The target is the arsenic resistance N-acetyltransferase ArsN2 from Sporomusaceae: MHPASPDDLSDIKSLLTGNGLPTDGIAEHLSNFLTADKNGVVGIIGLELSERDALLRSLAVSGDWRKRGLGSTLITQALEMARQMGAITAYLLTNTAEQFVTRWGFTPIDRNEIPANLLKNSALAASCPTSSTCMQKNL

The starting design is a 64-residue minibinder: SEREGRKTRILMLFVMIQMELNGPGNPDAPAYYRAMKAIVDKASNEELKAIERLFRRIYSELQQ

Here is the predicted structure of the unmutated complex.
């Protein structure tokens, strides 16, 4: 896994589109994405930090790599990176992964419980449908 | 900005390198991160370019 670079942009957009996720604003926030590679980008997760709070978003895995542990690897690594960067709480916005992430101790919360400073400058949050499930985990 | 994006990539690479060398759960890792962030926040743009190139090479070698 590595941080996304401009060379990854086309593959990242294809992966997000194939998972029904928006691609608007991705280029401006590439540095907030971690990618898993095989022949091209096969997995992605977004990570943003504000003070002691982390936001995880846009977990996507290529269909050929689903159910092979890649999603688990991405979220486990993102959570450990967040902890090492000083986060004590992780938040997640998802429409599609809520059952999956409960295995890492995420529980549902109201959207208003997410710190406002995580949301105000986040391309990840700006692309989120109003009905997305909001989740929290202590790190 | 281009500078802030580069700083973020360097810090993520640093954490990934540390995790490859020492594994997850290292109790000293947050202190290593804070020290690196202090260096990165004060570095010139040219120094940041050199650091990013170095960390990408180191990380690539660790994954071989």
């Amino acid at each position: 896994m590595h941080p996304a670079s401009p060379d990854d942009l086309s593959d990242i957009k294809s992966l997000l589109t194939g998972n029904g996720l928006p691609t608007d604003g991705i280029a401006e926030h590439l540095s907030n994405f971690l990618t898993a590679d095989k022949n091209g980008v096969v997995g992605i997760i977004g990570l943003e930090l504000s003070e002691r709070d982390a936001l995880l978003r846009s977990l996507a895995v290529s269909g050929d790599w689903r159910k092979r542990g890649l999603g688990s690897t991405l979220i486990t690594q993102a959570l450990e990176m967040a902890r090492q960067m000083g986060a004590i709480t992780a938040y997640l916005l998802t429409n599609t992964a809520e059952q999956f992430v409960t295995r890492w101790g995420f529980t549902p919360i109201d959207r208003n419980e997410i710190p406002a400073n995580l949301l105000k400058n986040s391309a990840l949050a700006a692309s989120c449908p109003t009905s997305s499930t909001c989740m929290q985990k202590n790190l | 900005s281009e500078r802030e994006g580069r700083k973020t990539r360097i810090l993520m690479l640093f954490v990934m390198i540390q995790m490859e060398l020492n594994g997850p759960g290292n109790p000293d890792a947050p202190a290593y991160y804070r020290a690196m962030k202090a260096i990165v926040d004060k570095a010139s743009n040219e120094e940041l370019k050199a650091i990013e190139r170095l960390f990408r090479r180191i990380y690539s070698e660790l994954q071989q």

The site on the target includes its N-terminal loop (Met1 to Ala4), helical Ser31 and Asn32, strand residues Leu34 and Leu47, and a helical face running from Thr76 to Met85. The binder lays its first helix across this surface, with support from the following loop and its second and third helices. All structures and binding effects here come from computer modelling, and none has been measured.

Each variant is built on the best design so far and compared with it. The residues being changed are the binder's, and the partners they touch are the target's.

What does Arg9Ala/Val15Lys do to the first helix? Arg9 rests on Ser31, and Val15 sits against Met81, Gln84 and Met85.

Result: The calculation strongly disfavors it and cannot place the binder with confidence. Pushing a charged lysine between two target methionines is a plausible cause, though losing Arg9 may contribute.

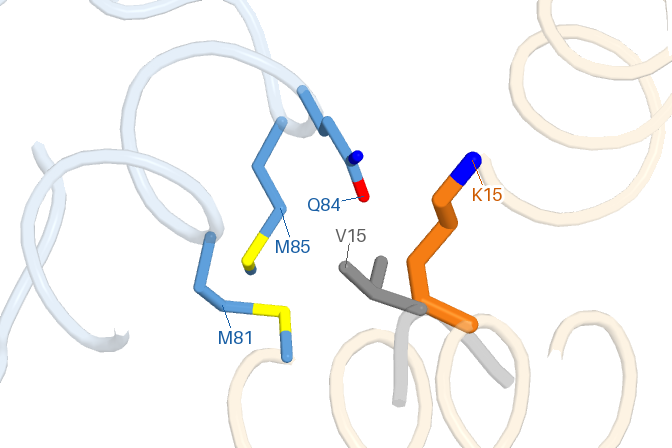
Val15Lys beside target Met81, Gln84 and Met85, with the old side chain gray, the new one orange and target residues blue. Each close-up shows one of several predicted models, with close polar atoms joined by dashes; only those that persist from model to model count as bonds in the text.

How does Asn26Asp/Arg56Trp fare? Asn26, in the loop, has no lasting partner, while Arg56 in the third helix only grazes Pro3 and Ser5.

Result: It is far superior by the score, and both changes are kept. Trp56 lies against His2 and Pro3, rings that suit a flat aromatic neighbor, and the backbone of Asp26 hydrogen-bonds to Arg83. Either could account for the gain.

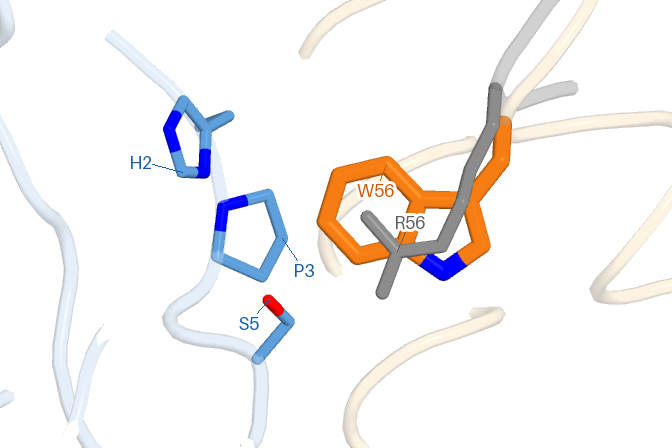
Arg56Trp with target His2, Pro3 and Ser5.

What about Met12Leu/Tyr33Phe? Met12 contacts Asn32 and Met81, and Tyr33 in the second helix leans on Met85.

Result: This variant is disfavored. Leu12 touches Pro3, Met81 and Met85 but leaves Asn32, while Phe33 stays on Met85. Leucine's shorter reach or the missing tyrosine hydroxyl may be responsible.

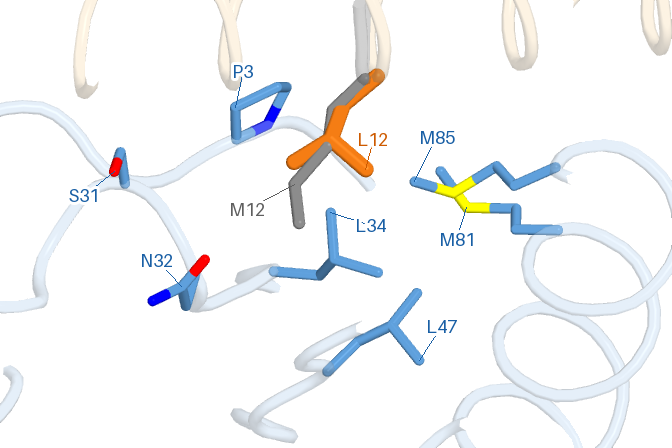
Met12Leu among target Pro3, Ser31, Asn32, Leu34, Leu47, Met81 and Met85.

Next, what comes of Thr8Val/Met16Ile/Pro30Glu? Thr8 touches Ser31, Met16 spans Met1, His2, Pro3, Leu34 and Met81, and Pro30 meets Gln84.

Result: By the score, it is inferior. Val8 keeps Ser31 and Glu30 forms a salt bridge with the target's Arg52, but Ile16 holds only Met81, and the binder's Asp26 loses its bond to Arg83. Isoleucine branches close to the backbone, which may fit this helical position poorly.

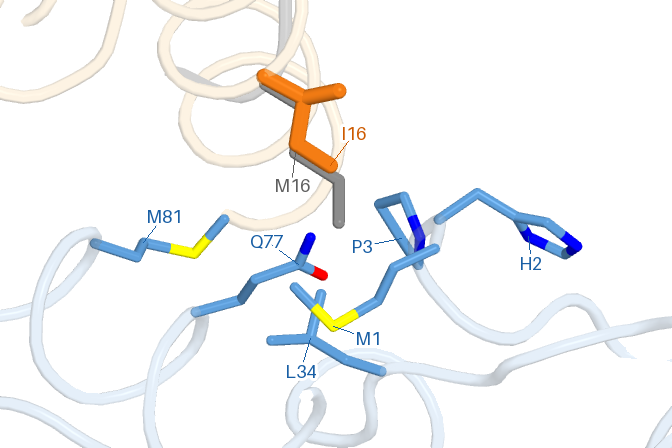
Met16Ile with target Met1, His2, Pro3, Leu34, Gln77 and Met81.

Where does Leu13Met/Gln18Leu/Tyr33Ser lead? Leu13 lies on Pro3, Gln18 hydrogen-bonds to Gln84, and Tyr33 contacts Met85.

Result: The score is essentially unchanged, and the variant is set aside. Met13 keeps Pro3 and Leu18 gives up the hydrogen bond, while Ser33 bonds to the backbone of Gln84 and still touches Met85. Gains and losses may cancel.

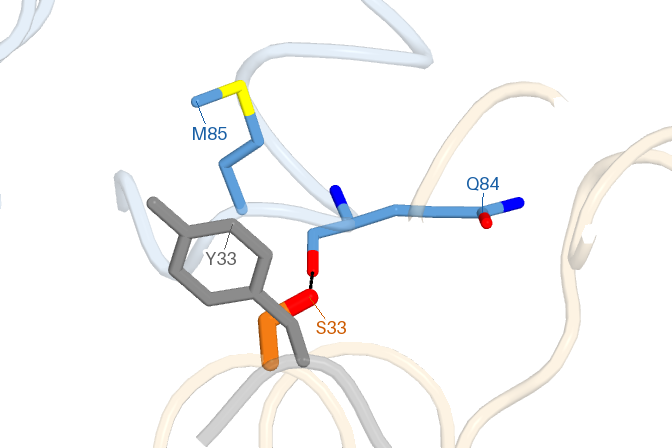
Tyr33Ser next to target Gln84 and Met85.

What happens with Leu13Val/Gly23Ala/Gln63Tyr? Leu13 sits on Pro3, Gly23 in the loop brushes Gln84, and Gln63 just reaches Met1.

Result: The calculation disfavors it. Val13 retains Pro3 and Tyr63 bonds to the backbone of Met1, but the binder's Met12, Met19 and Pro24 let go of Asn32, Gln84 and Glu80, respectively. Replacing a flexible glycine may reshape the loop.

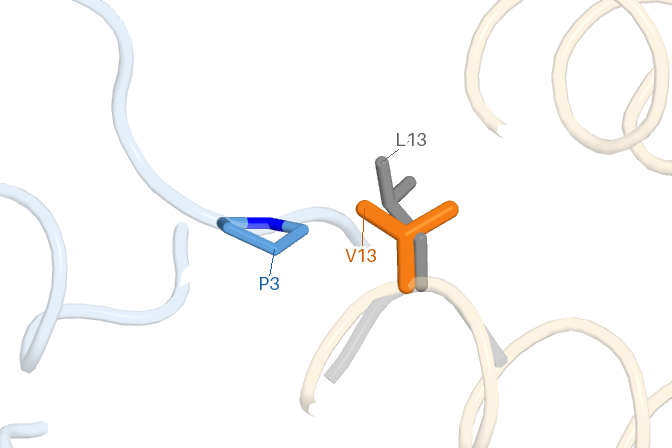
Leu13Val against target Pro3.

How does the polar pair Gly23Gln/Tyr33Asn compare? Gly23 skims Gln84, and Tyr33 rests on Met85.

Result: It is far inferior by the score. Gln23 finds no stable partner, and Asn33 trades Met85 for a bond to the backbone of Gln84. The contacts lost with Gly23Ala vanish again, suggesting that the loop depends on its glycine.

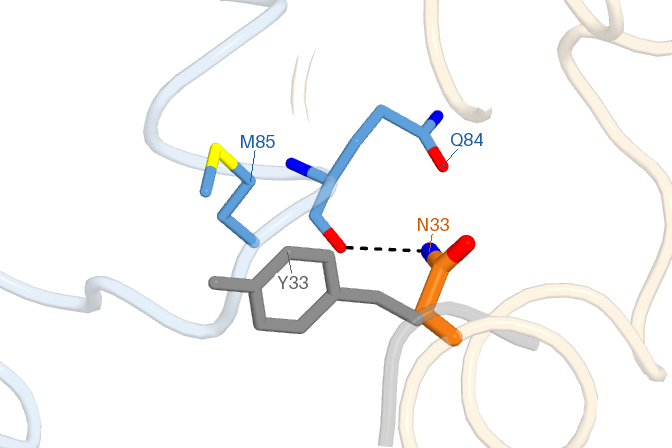
Tyr33Asn beside target Gln84 and Met85.

What do the larger side chains of Leu13Phe/Ala29Met bring? Leu13 contacts Pro3, and Ala29 in the second helix contacts Gln84.

Result: The pair is disfavored. Both keep their partners, yet the binder's Met16 leaves Leu34, Trp56 leaves Pro3, and Asp26 no longer bonds to Arg83. The extra bulk may nudge the binder out of position.

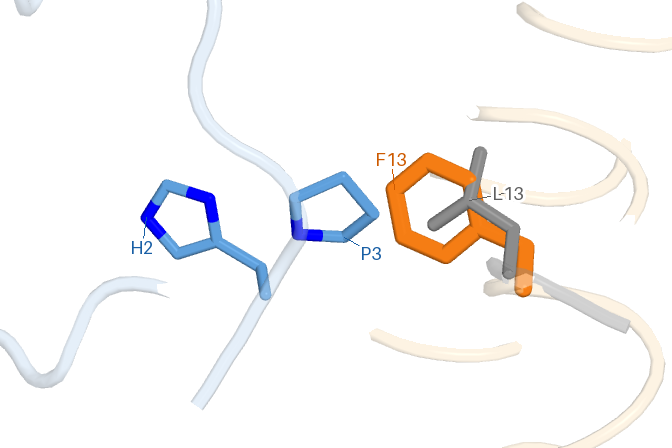
Leu13Phe with target His2 and Pro3.

And Met16Leu/Asn45Asp? Met16 stretches from Met1, His2 and Pro3 to Leu34 and Met81, whereas Asn45 in the third helix has no regular target contact.

Result: The calculation favors this variant, and both changes carry forward. Leu16 touches His2, Pro3 and Met81, Asp45 stays clear of the target, and the binder's Arg9 picks up Pro3. The contacts offer no clear explanation, although leucine suits a helix and has less flexibility to give up than methionine.

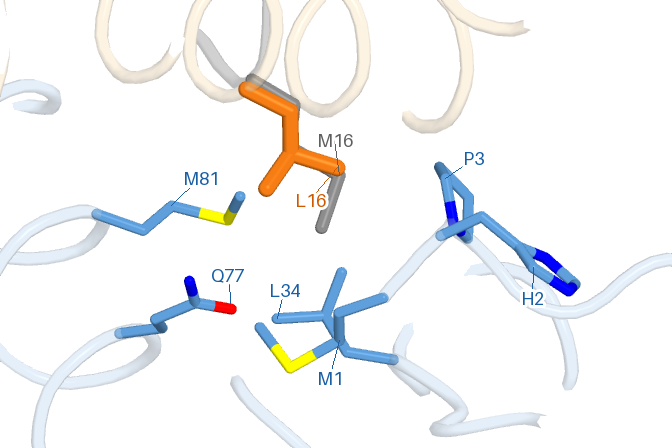
Met16Leu with target Met1, His2, Pro3, Leu34, Gln77 and Met81.

What is the effect of Arg9Lys/Leu16Ala/Pro24Ser? Arg9 touches Pro3, Leu16 meets His2, Pro3 and Met81, and Pro24 lies on Glu80.

Result: It comes out inferior by the score. Lys9 reaches Pro3 and Ser31, and Ser24 keeps Glu80, but Ala16 only brushes Met1 and Met81. Alanine probably leaves this nonpolar space underfilled.

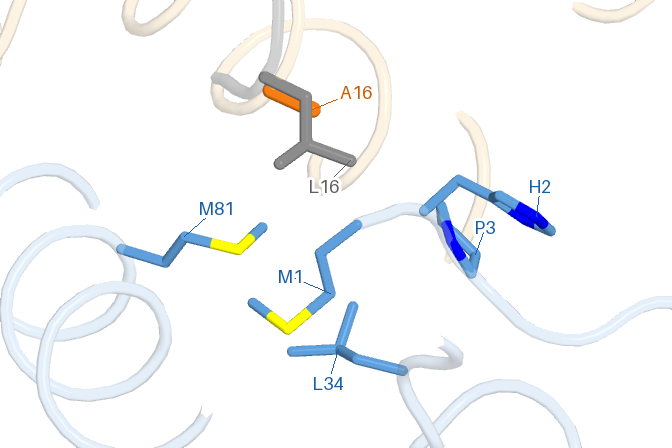
Leu16Ala with target Met1, His2, Pro3, Leu34 and Met81.

How does Met12Phe/Gln18Asn/Pro24Phe do? Met12 now contacts Pro3, Asn32, Leu34 and Met81, Gln18 only grazes Gln84, and Pro24 rests on Glu80.

Result: The score rates it superior, so all three changes stay. Phe12 adds Leu47 and Met85 to the old partners, Asn18 hydrogen-bonds to Gln84, and Phe24 spreads over Thr76, Gln77 and Glu80. The rings likely fill the nonpolar patch and cover the target helix more fully, though no change is tested alone.

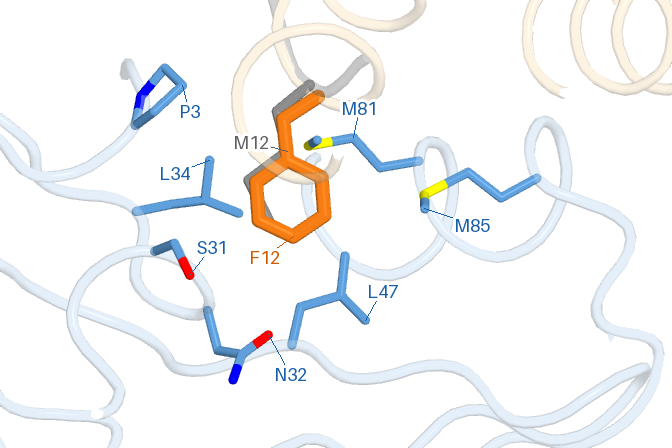
Met12Phe among target Pro3, Ser31, Asn32, Leu34, Leu47, Met81 and Met85.

What follows from Gly5Leu/Asp26Gln/Pro30Ala? Gly5 is at the edge of Ser31, Asp26 bonds through its backbone to Arg83, and Pro30 skims Arg83 and Gln84.

Result: The calculation disfavors the set. Leu5 gains His29 and Ser31, and Ala30 stays marginal, but Gln26 loses Arg83. Aspartate's negative charge may help hold the loop near that arginine.

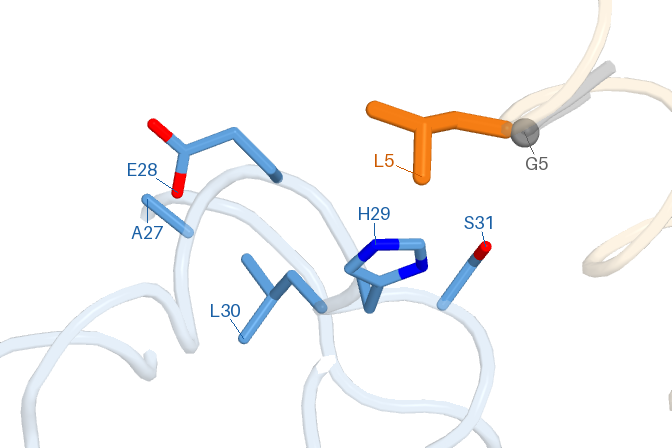
Gly5Leu beside target Ala27, Glu28, His29, Leu30 and Ser31.

How does the target's helical face take Met19Asp/Phe24Gln? Met19 lies along Gln77, Glu80 and Met81, and Phe24 covers Thr76, Gln77 and Glu80.

Result: The score marks it inferior. Both new residues hydrogen-bond to Gln77, and Asp19 also to Gln84, but Asp19 brings its negative charge close to Glu80. Repulsion and lost nonpolar cover probably outweigh the new bonds.

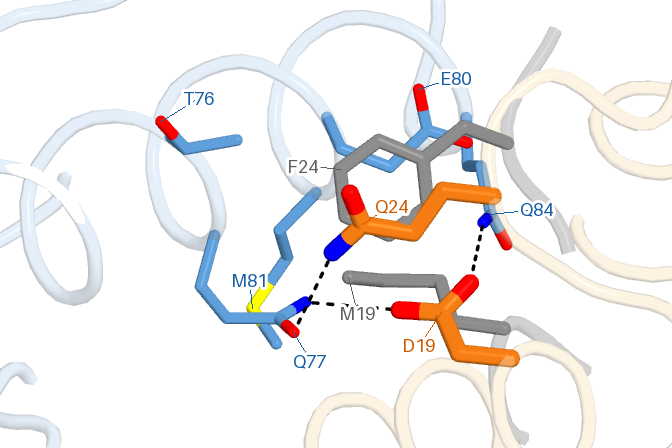
Met19Asp and Phe24Gln with target Thr76, Gln77, Glu80, Met81 and Gln84.

What about Phe12Met/Leu16Ile/Tyr33Lys? Phe12 fills the patch around Leu34, Leu47, Met81 and Met85, Leu16 now touches just Met81, and Tyr33 lies on Gln84 and Met85.

Result: This combination is heavily disfavored. Ile16 adds Met1, His2 and Pro3, and Lys33 bonds to the backbone of Met85, but Met12 reaches only Pro3 and Met81. Losing the ring at 12 is a likely cost, and the other changes may add to it.

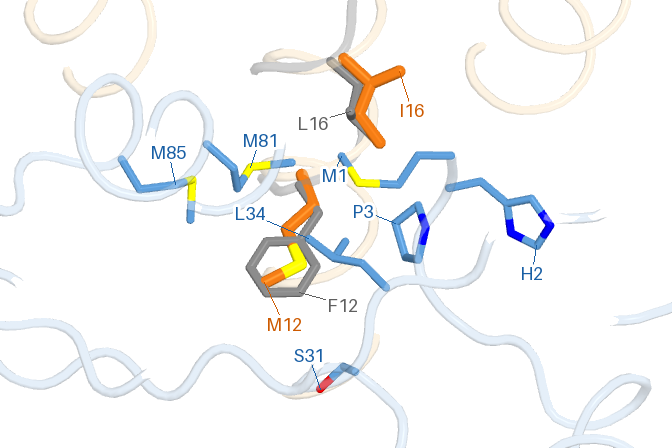
Phe12Met and Leu16Ile with target Met1, His2, Pro3, Ser31, Leu34, Met81 and Met85.

Where does Val15Tyr/Leu16Ile land? Both original residues contact Met81, and Val15 also meets Gln84.

Result: By the score, it is far inferior. Tyr15 keeps valine's partners, but Ile16 makes only glancing contacts. The binder's Asn18 loses its bond to Gln84, and Met19 leaves Gln77 and Glu80, so the large ring may be wedging the helices apart.

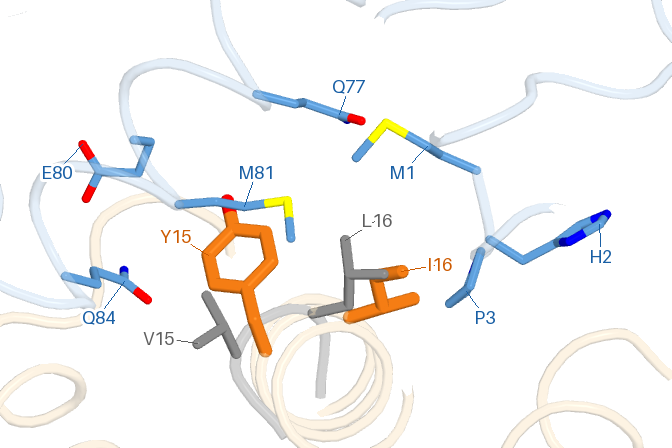
Val15Tyr and Leu16Ile with target Met1, His2, Pro3, Gln77, Glu80, Met81 and Gln84.

What does Arg9Lys/Asn18Ser/Pro30Asn do? Arg9 rests on Pro3, Asn18 bonds to Gln84, and Pro30 lightly touches Arg83 and Gln84.

Result: The calculation finds little difference, and the changes are not kept. Lys9 shifts to Ser31 and Ser18 loses the hydrogen bond, while Asn30 makes one to the backbone of Gln84, perhaps compensating.

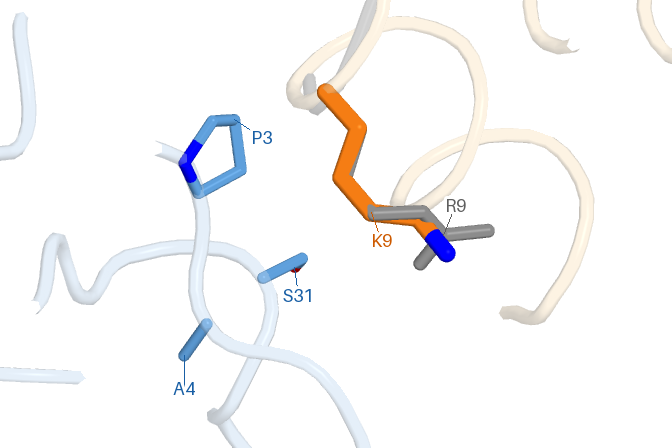
Arg9Lys near target Pro3, Ala4 and Ser31.

How does Phe24Leu/Ala29Arg turn out? Phe24 spans Thr76, Gln77 and Glu80, and Ala29 sits against Gln84.

Result: It is strongly disfavored. Leu24 retains only Glu80. Arg29 hydrogen-bonds to Gln84, but the bonds from the binder's Asn18 and Asp26 disappear. Reduced cover at 24 and crowding at 29 may both contribute.

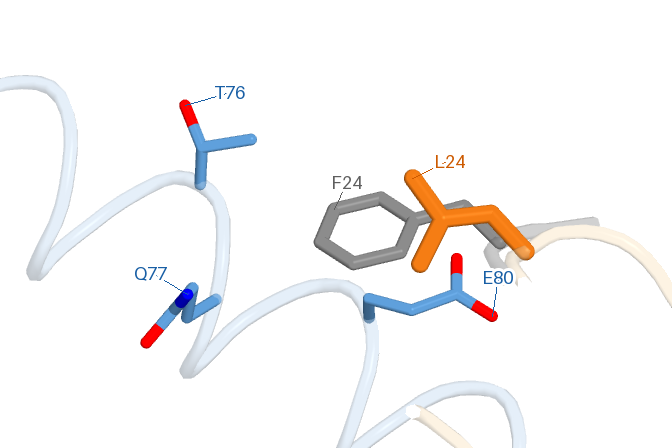
Phe24Leu against target Thr76, Gln77 and Glu80.

What do the nonpolar changes Gly5Val/Asp26Leu/Ala29Phe produce? Gly5 brushes Ser31, Asp26 bonds to Arg83, and Ala29 touches Gln84.

Result: The score ranks this variant far inferior. Val5 meets Ser31 and Phe29 keeps Gln84, but Leu26 loses Arg83, and the binder's Phe24 slips off Thr76 and Gln77. Bulk at 29 and the missing aspartate probably displace the loop.

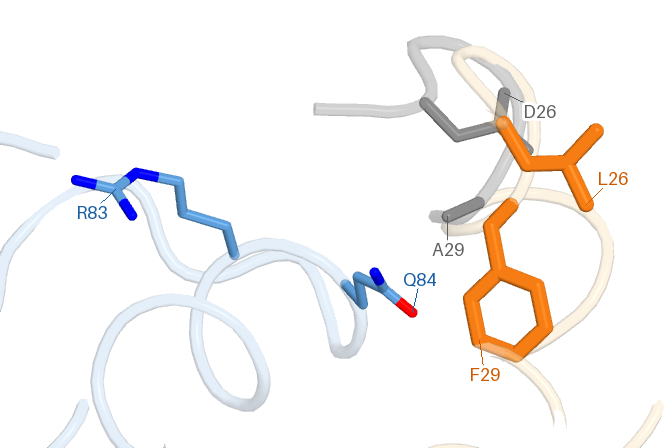
Ala29Phe and Asp26Leu with target Arg83 and Gln84.

The best design overall carries Met12Phe/Met16Leu/Gln18Asn/Pro24Phe/Asn26Asp/Asn45Asp/Arg56Trp. It is far superior to the start by the score, and its interface is predicted with confidence.

Its sequence is: SEREGRKTRILFLFVLINMELNGFGDPDAPAYYRAMKAIVDKASDEELKAIERLFWRIYSELQQ

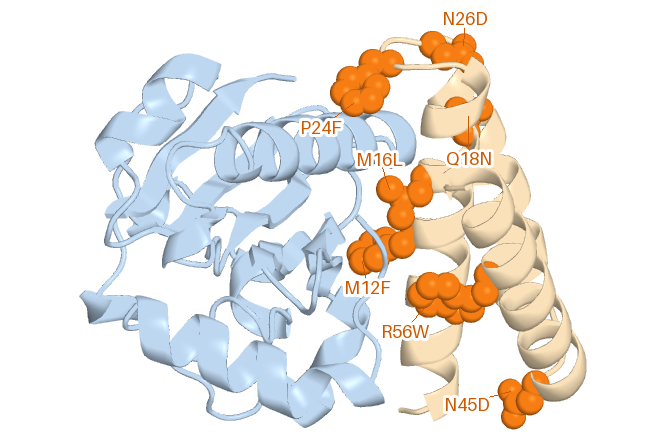
The final complex, with the target pale blue, the binder pale orange and side chains that differ from the start as orange spheres.

Although these changes come in groups, the predictions favor a consistent pattern of aromatic side chains on the binder. Phe12 fills the target's patch around Leu34, Leu47, Met81 and Met85, Phe24 covers its Thr76, Gln77 and Glu80, and Trp56 lies on its His2 and Pro3. Around the target's Met81, the preferred binder residues are nonpolar: compact Val15, Leu16 and flexible Met19.

At the rim, the predictions favor keeping the backbone hydrogen bonds from the binder's Gly25 to the target's Glu80, from Asp26 to Arg83, and from Tyr59 to Met1, where it is the target that supplies the backbone. The binder's Gly23 and Ala29 seem best left small, while its position 18 appears more forgiving.

The binder features to avoid, each seen in disfavored variants, are lysine or tyrosine at 15, isoleucine or alanine at 16, a negative charge at 19 and bulk at 29. New hydrogen bonds do not reliably improve predicted binding when they come at the expense of nonpolar packing.